# Editing a minibinder against a TipAS antibiotic-recognition domain

The surface covered by the binder was mostly helical, with aromatic and aliphatic patches set among charged and polar side chains. It belonged to a TipAS antibiotic-recognition domain-containing protein from the Parcubacteria group. The 63-residue minibinder met it chiefly through its second and third helices and the loop between them. All structures and binding effects described here were predicted by computation, not measured.

Target sequence: MEIYTEEAKQRWGHTEAFKQSQERVKQMGKAGLAKVLEEAGALTQEIAAAMKNGLAPKSEEVQKLITRHYDGLRAFYEPNLQMYRGMAKMYVDDPRFKANYENVAVGLAEYMRDGMLHYANTQEANKS

Starting binder sequence: RFDFSSVRGLDDDEILTAAVEFEFRVTQGVANGEPSEISEDMSDEDFEVALYLLYVFLFAGLQ

Predicted complex (target, then binder):
Amino acid sequence: MEIYTEEAKQRWGHTEAFKQSQERVKQMGKAGLAKVLEEAGALTQEIAAAMKNGLAPKSEEVQKLITRHYDGLRAFYEPNLQMYRGMAKMYVDDPRFKANYENVAVGLAEYMRDGMLHYANTQEANKS
Amino acid sequence: RFDFSSVRGLDDDEILTAAVEFEFRVTQGVANGEPSEISEDMSDEDFEVALYLLYVFLFAGLQ
Repeated sequence: MEIYTEEAKQRWGHTEAFKQSQERVKQMGKAGLAKVLEEAGALTQEIAAAMKNGLAPKSEEVQKLITRHYDGLRAFYEPNLQMYRGMAKMYVDDPRFKANYENVAVGLAEYMRDGMLHYANTQEANKS
Repeated sequence: RFDFSSVRGLDDDEILTAAVEFEFRVTQGVANGEPSEISEDMSDEDFEVALYLLYVFLFAGLQ
């Protein structure tokens, strides 16, 4: 059997985010990881519900949900806005990621991309 | 249920597909009434595969 931990280390072992993720997952354990991922799923459903209720992705209410999404990454690593923009674009540009969000709700991939990019734009403007 | 043994022998594109599918199951499956794919009683071998798929998902968008 291939050693998957060594493969991940070869690919991302030089990055601070990966090192943080290994340490934080070790600290939370199997049950903690399961809980964090379940909470992430519930948040995705809240965002989908906001979309179905006609709320704009740039609205203050949706941006509170997006803030929770961004902050949730700290379960794994300390995020930055460049990483978050990359994630947002991938949700639409990669057909595998897009299809999985579309399975939650039609239009959700682009809705999340728009909300996340707005969040990043707003946070970058407020850094001054 | 996710089949962790199916990851054996997949190429890089197949691994990314599996990672996205796994992430969807573990985040949305409980909301749909399914048991969690990650539990205290899963084998260490399965957990190691699950972690690899999670890292593939988390870092796929980073250049």

## 1. Threonine 17 to glutamate and methionine 42 to aspartate

This mutant was examined for target binding, and the prediction was a loss relative to the starting design, which remained the current lead. In the binder's loop, Asp42 kept the backbone hydrogen bond to target Lys30, but neither it nor binder Ile38 packed against that lysine any longer. In helix 2, Glu17 lay against target Arg96, which threonine had only grazed. The lost loop packing may have outweighed this gain, though the edits were not separated.

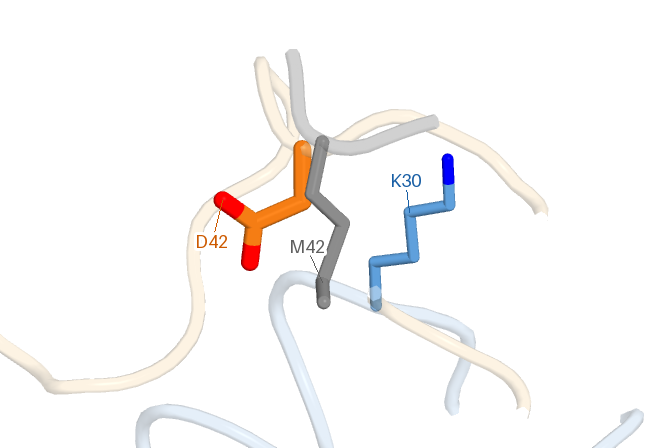
Methionine 42 to aspartate beside target Lys30, with the old side chain in gray, the new one in orange and the target in blue. Here and below, any dashes link polar atoms that lie close in one sampled model; a bond that most other predictions lack is treated as absent in the text.

## 2. Valine 20 to leucine and isoleucine 38 to tyrosine

What these edits produced was weaker predicted binding than the current lead's. In helix 2, Leu20 stayed on target Arg96 and exchanged Asn100 for Phe97. In the loop, Tyr38 kept target Leu33 and Ala34 but traded Lys30 for Leu37. Binder Glu40 and Met42 also lost their packing on target Ala31 and Lys30, respectively, suggesting that the bulky ring displaced the loop.

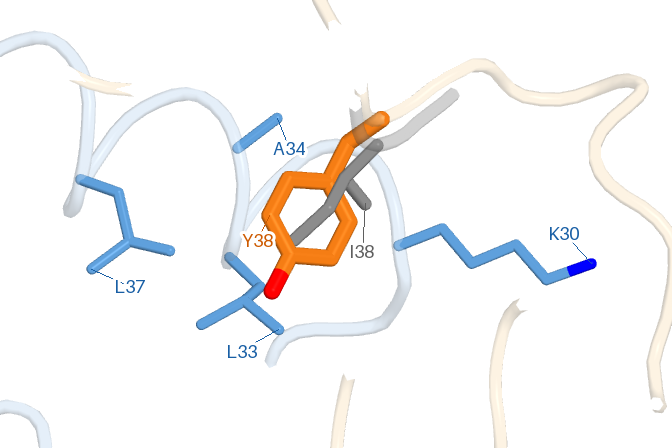
Isoleucine 38 to tyrosine, with target Lys30, Leu33, Ala34 and Leu37.

## 3. Arginine 8 to tryptophan and glutamate 40 to valine

This mutant's modelled binding roughly paralleled that of the current lead, and neither edit was kept. In helix 1, Trp8 only brushed target Met1 and Tyr4, as arginine had. In the loop, Val40 still rested on target Ala31 but could not hydrogen-bond to its backbone as glutamate had. That bond may have been worth little, or new packing by binder Phe47 and Tyr52 may have compensated.

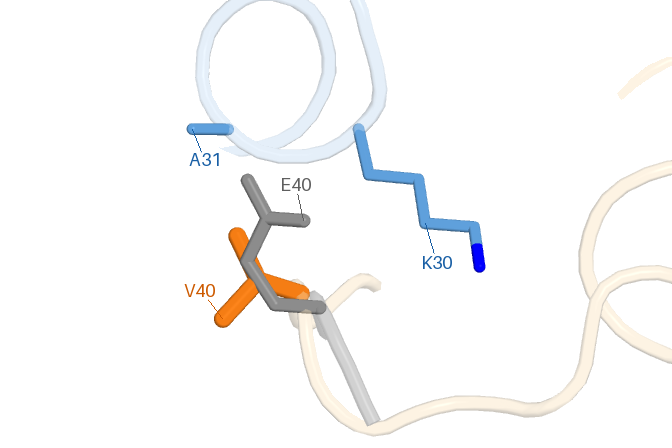
Glutamate 40 to valine, with target Lys30 and Ala31.

## 4. Phenylalanine 47 to serine and glutamate 48 to isoleucine

For target binding, this pair was predicted to be unfavorable, and the current lead stood. In helix 3, Phe47 had covered target Lys30 and Leu33, whereas the small serine scarcely reached Lys30. Binder Ile48 replaced a hydrogen bond to target Thr5 with packing on Met1. New hydrogen bonds farther along the helix apparently did not repay the combined losses.

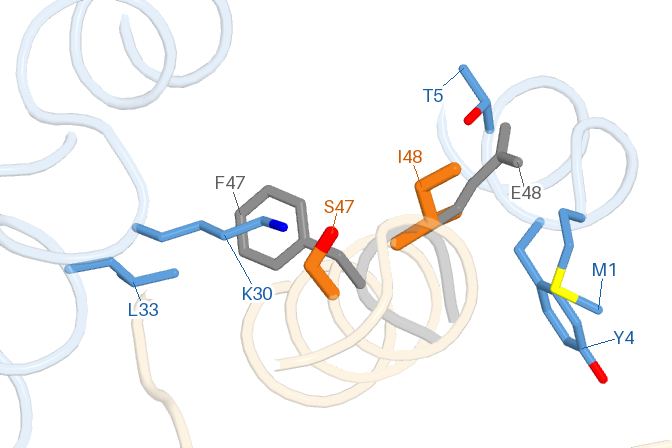
Phenylalanine 47 to serine and glutamate 48 to isoleucine, with target Met1, Tyr4, Thr5, Lys30 and Leu33.

## 5. Methionine 42 to tryptophan

When this mutant's binding was computed, the result was a loss relative to the current lead. Like aspartate before it, tryptophan preserved the loop's backbone hydrogen bond to target Lys30 without packing on it. The salt bridge from binder Asp44 to that lysine also disappeared. Flexible, nonpolar methionine probably fitted along the lysine's hydrocarbon stem better than either replacement.

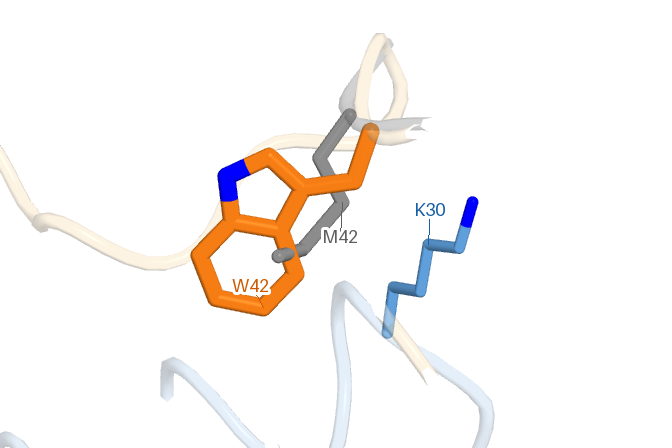
Methionine 42 to tryptophan, with target Lys30.

## 6. Isoleucine 38 to glutamine and leucine 62 to proline

These edits produced far weaker predicted binding than the current lead's. Loop residue Ile38 had lain against target Lys30, Leu33 and Ala34, and Leu62 in helix 3 against target Met83. The mutant could not be placed reliably on the target, so its contacts were unknown. Glutamine is polar and proline tends to disrupt helices, so either edit could have contributed.

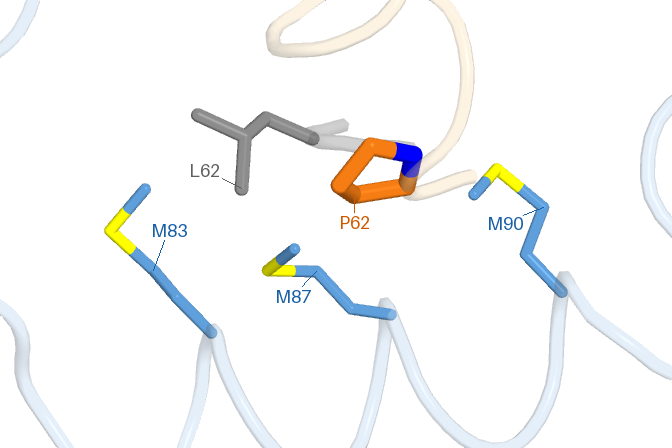
Leucine 62 to proline, with target Met83, Met87 and Met90.

## 7. Isoleucine 15 to lysine

In predicted binding, this mutant outperformed the current lead and took its place. Ile15, in helix 2, had made no consistent contact with the target, whereas lysine formed a salt bridge with target Glu7. Binder Gln28 also gained packing on target Thr44. The long, positive side chain probably helped by giving an unused position a complementary partner.

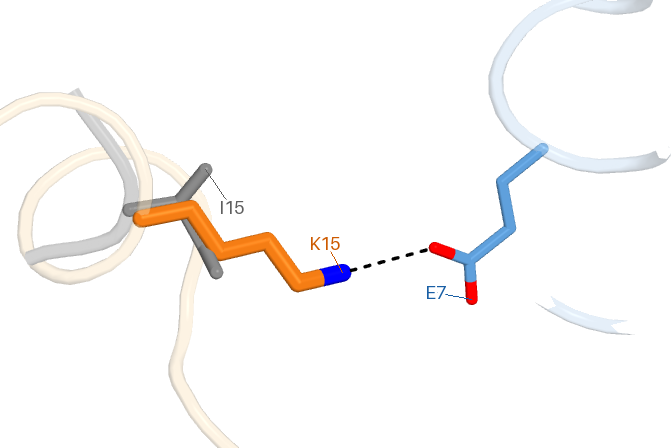
Isoleucine 15 to lysine, with target Glu7.

## 8. Alanine 31 to proline

The computed effect on binding was unfavorable compared with the current lead. Ala31, in helix 2, had sat against target Gly41 and Gln45, but proline made no lasting contact. Nearby, binder Gln28 lost target Thr44 and binder Val30 lost target Glu38. Proline lacks the amide hydrogen used in helical hydrogen bonds and may have distorted this stretch.

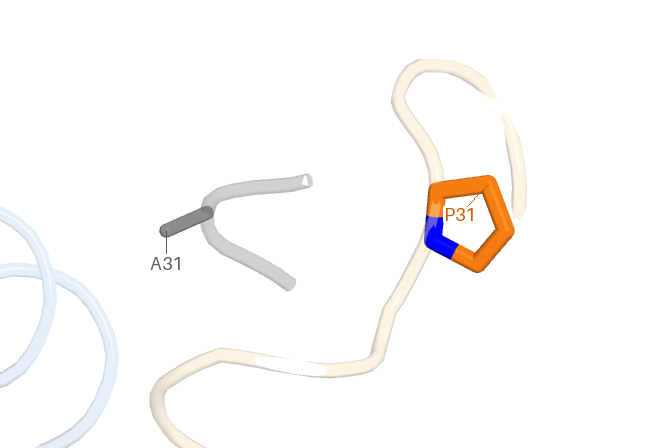
Alanine 31 to proline, with the old binder overlaid on the new pose and no target residue near enough to draw.

## 9. Valine 30 to isoleucine and leucine 54 to glutamate

Binding was modelled for this mutant, and it showed a loss against the current lead. In helix 2, Ile30 kept target Glu38 and added Gly41 and Ala42. In helix 3, Glu54 stayed on target Phe76 while shifting from Leu33 to Leu37. Placing a carboxylate among these nonpolar residues was a plausible cost, although neither edit was tried alone.

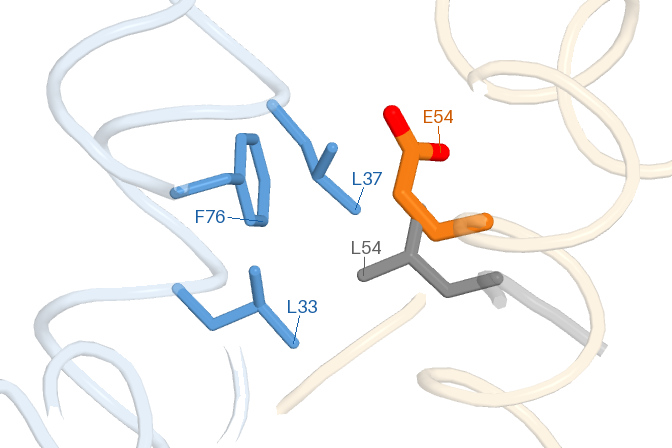
Leucine 54 to glutamate, with target Leu33, Leu37 and Phe76.

## 10. Valine 30 to glutamine

What this edit produced was much weaker predicted binding than the current lead's. Binder Gln30 left target Glu38 for Gly41 and Ala42. Contacts changed along helix 2: Thr27 moved from target Leu37 to Thr44, binder Gln28 lost target Thr44, and binder Phe24 moved its packing from target Asn100 to Val104. The longer, polar side chain may have changed how the helix was seated.

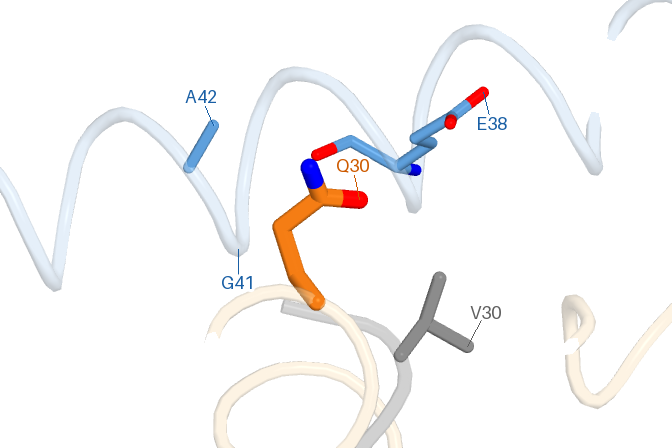
Valine 30 to glutamine, with target Glu38, Gly41 and Ala42.

## 11. Alanine 31 to valine and leucine 54 to methionine

This mutant's computed binding underperformed the current lead's by a wide margin. Binder Val31 kept target Gln45 but lost Gly41, while binder Met54 retained target Leu33 and Phe76 and added Leu37. Helix 2 again lost packing on target Leu37, Thr44 and Asn100. Together with the proline result, this suggested little room for more than alanine at binder position 31, though methionine could have shared the blame.

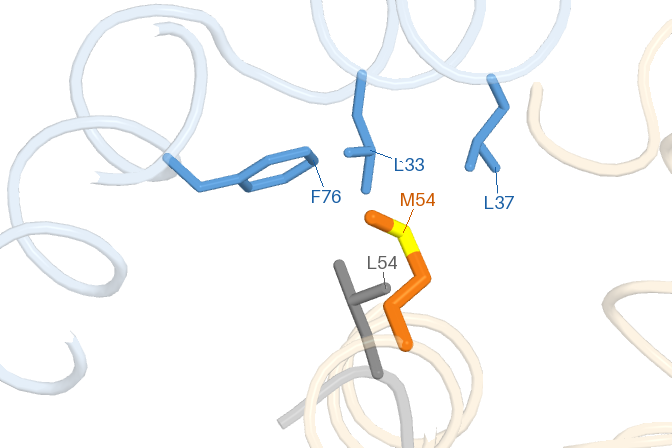
Leucine 54 to methionine, with target Leu33, Leu37 and Phe76.

## 12. Glutamine 28 to phenylalanine

Measured against the current lead in the model, this edit was unfavorable for predicted binding. In helix 2, Gln28 had packed against target Gly41, Thr44 and Val104 and hydrogen-bonded to Gln45. Phenylalanine touched the same residues but could not make that bond, and some packing elsewhere was lost. The site appeared to prefer an amide able to do both jobs.

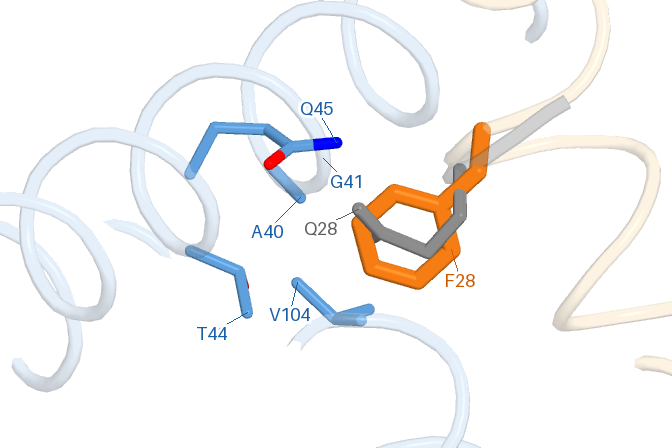
Glutamine 28 to phenylalanine, with target Ala40, Gly41, Thr44, Gln45 and Val104.

## 13. Valine 56 to alanine

This mutant was examined for binding, and the prediction was a gain over the current lead, so Ala56 was carried forward with Lys15. Alanine, in helix 3, met target Trp12 as valine had. Elsewhere, hydrogen bonds appeared from binder Tyr52 to target Arg11 and from binder Thr17 to target Arg96. The smaller, helix-favoring residue may have let the binder settle better, since its own contact did not explain the gain.

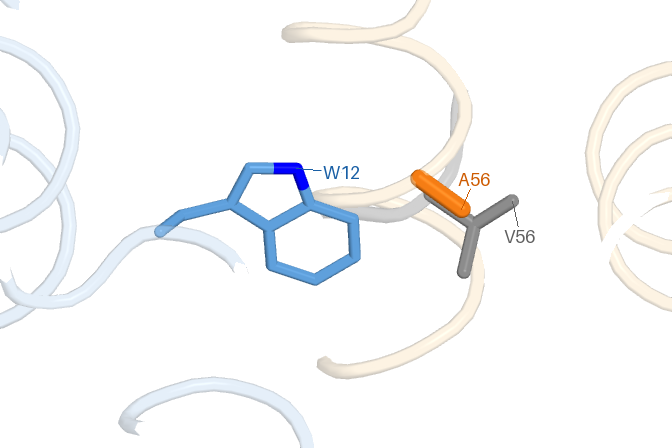
Valine 56 to alanine, with target Trp12.

## 14. Serine 36 to aspartate and tyrosine 52 to phenylalanine

Together these edits produced far weaker modelled binding than the current lead's. Loop residue Ser36 had only skimmed target Ala34, whereas aspartate put a negative charge near target Glu38. In helix 3, Phe52 preserved the ring's packing on target Tyr4, Glu7, Ala8 and Trp12 but lost the hydrogen bonds to Glu7 and Arg11. Charge repulsion and the missing hydroxyl were both plausible causes.

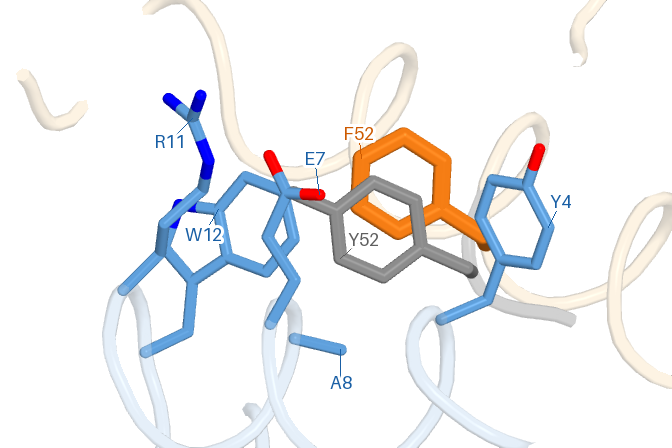
Tyrosine 52 to phenylalanine, with target Tyr4, Glu7, Ala8, Arg11 and Trp12.

## 15. Phenylalanine 59 to valine

This mutant underperformed the current lead in predicted binding. Phe59, in helix 3, had nestled among target Trp12, Ala17, Phe18 and Tyr77. Valine made only glancing contact with target Trp12 and Tyr77. Although also hydrophobic, it was probably too short to fill this largely aromatic pocket.

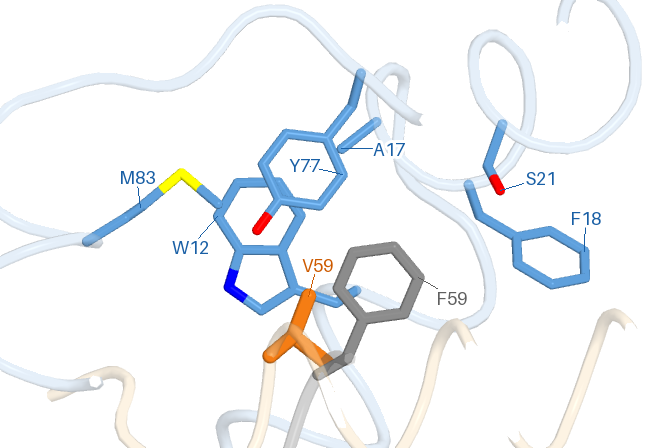
Phenylalanine 59 to valine, with target Trp12, Ala17, Phe18, Ser21, Tyr77 and Met83.

## 16. Leucine 16 to tyrosine

The predicted effect on binding was unfavorable, and the current lead was retained. In helix 2, Tyr16 kept target Arg96 and Phe97 and added packing and a hydrogen bond with Asp94. However, binder Tyr52 lost its bond to target Arg11, and binder Val7 and Ala60 came away from target Tyr4 and Phe97, respectively. Accommodating the larger ring seemed to cost more than its new bond returned.

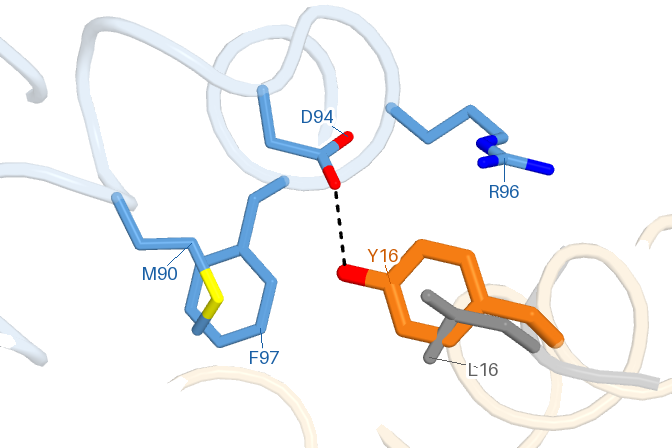
Leucine 16 to tyrosine, with target Met90, Asp94, Arg96 and Phe97.

## 17. Tyrosine 55 to glutamine and glycine 61 to histidine

When binding was computed for this mutant, the result was a gain over the current lead, and both helix 3 edits were kept. Binder Gln55 still lay against target Trp12 and Phe18, and it hydrogen-bonded to Ser21 and Gln22, where tyrosine had only packed. Binder Gly61 had hardly reached target Met90, whereas histidine met target Met83, Gly86, Met87 and Met90 and hydrogen-bonded to the Met83 backbone. Better polar pairing, the newly covered patch or both could have explained the gain.

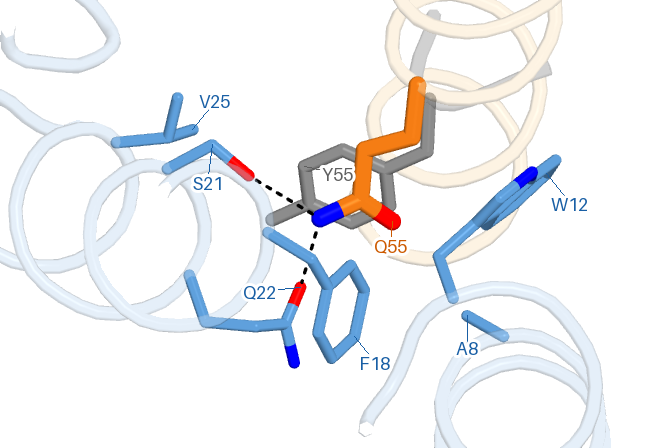
Tyrosine 55 to glutamine, with target Ala8, Trp12, Phe18, Ser21, Gln22 and Val25.

## The final design and what the target wanted

The best design combined isoleucine 15 to lysine, tyrosine 55 to glutamine, valine 56 to alanine and glycine 61 to histidine. Its predicted binding was far better than the starting design's, and its interface was modelled with confidence.

Final binder sequence: RFDFSSVRGLDDDEKLTAAVEFEFRVTQGVANGEPSEISEDMSDEDFEVALYLLQAFLFAHLQ

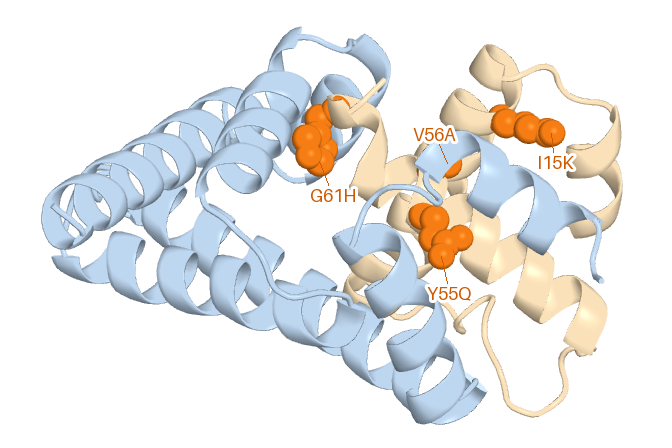
The whole final complex, with the target in pale blue, the binder in pale orange and the side chains that differ from the start as orange spheres.

In the binder's helix 2, the predictions favored a positive charge at position 15 opposite target Glu7, leucine at 16 against target Arg96 and Phe97, and a hydrogen-bonding amide at 28. They also favored compact residues at binder positions 30 and 31, facing the helix around target Gly41. In the loop, they favored flexible, nonpolar Met42 on target Lys30 and, on the evidence of paired edits, aliphatic Ile38 beside it.

In helix 3, the predictions favored a small residue at position 56 against target Trp12 and a large aromatic at 59. Paired edits gave less direct support to the binder's hydrophobic Phe47 and Leu54, and to its Tyr52, Gln55 and His61, which combined packing with hydrogen bonds.

The predictions argued against proline in the contact helices, bulky rings at binder positions 16, 28 and 42, and shrinking the aromatic anchors. More tentatively, they disfavored acidic side chains facing nonpolar patches or target Glu38. New contacts tended to be favored where they suited the local chemistry and left the established interface largely in place.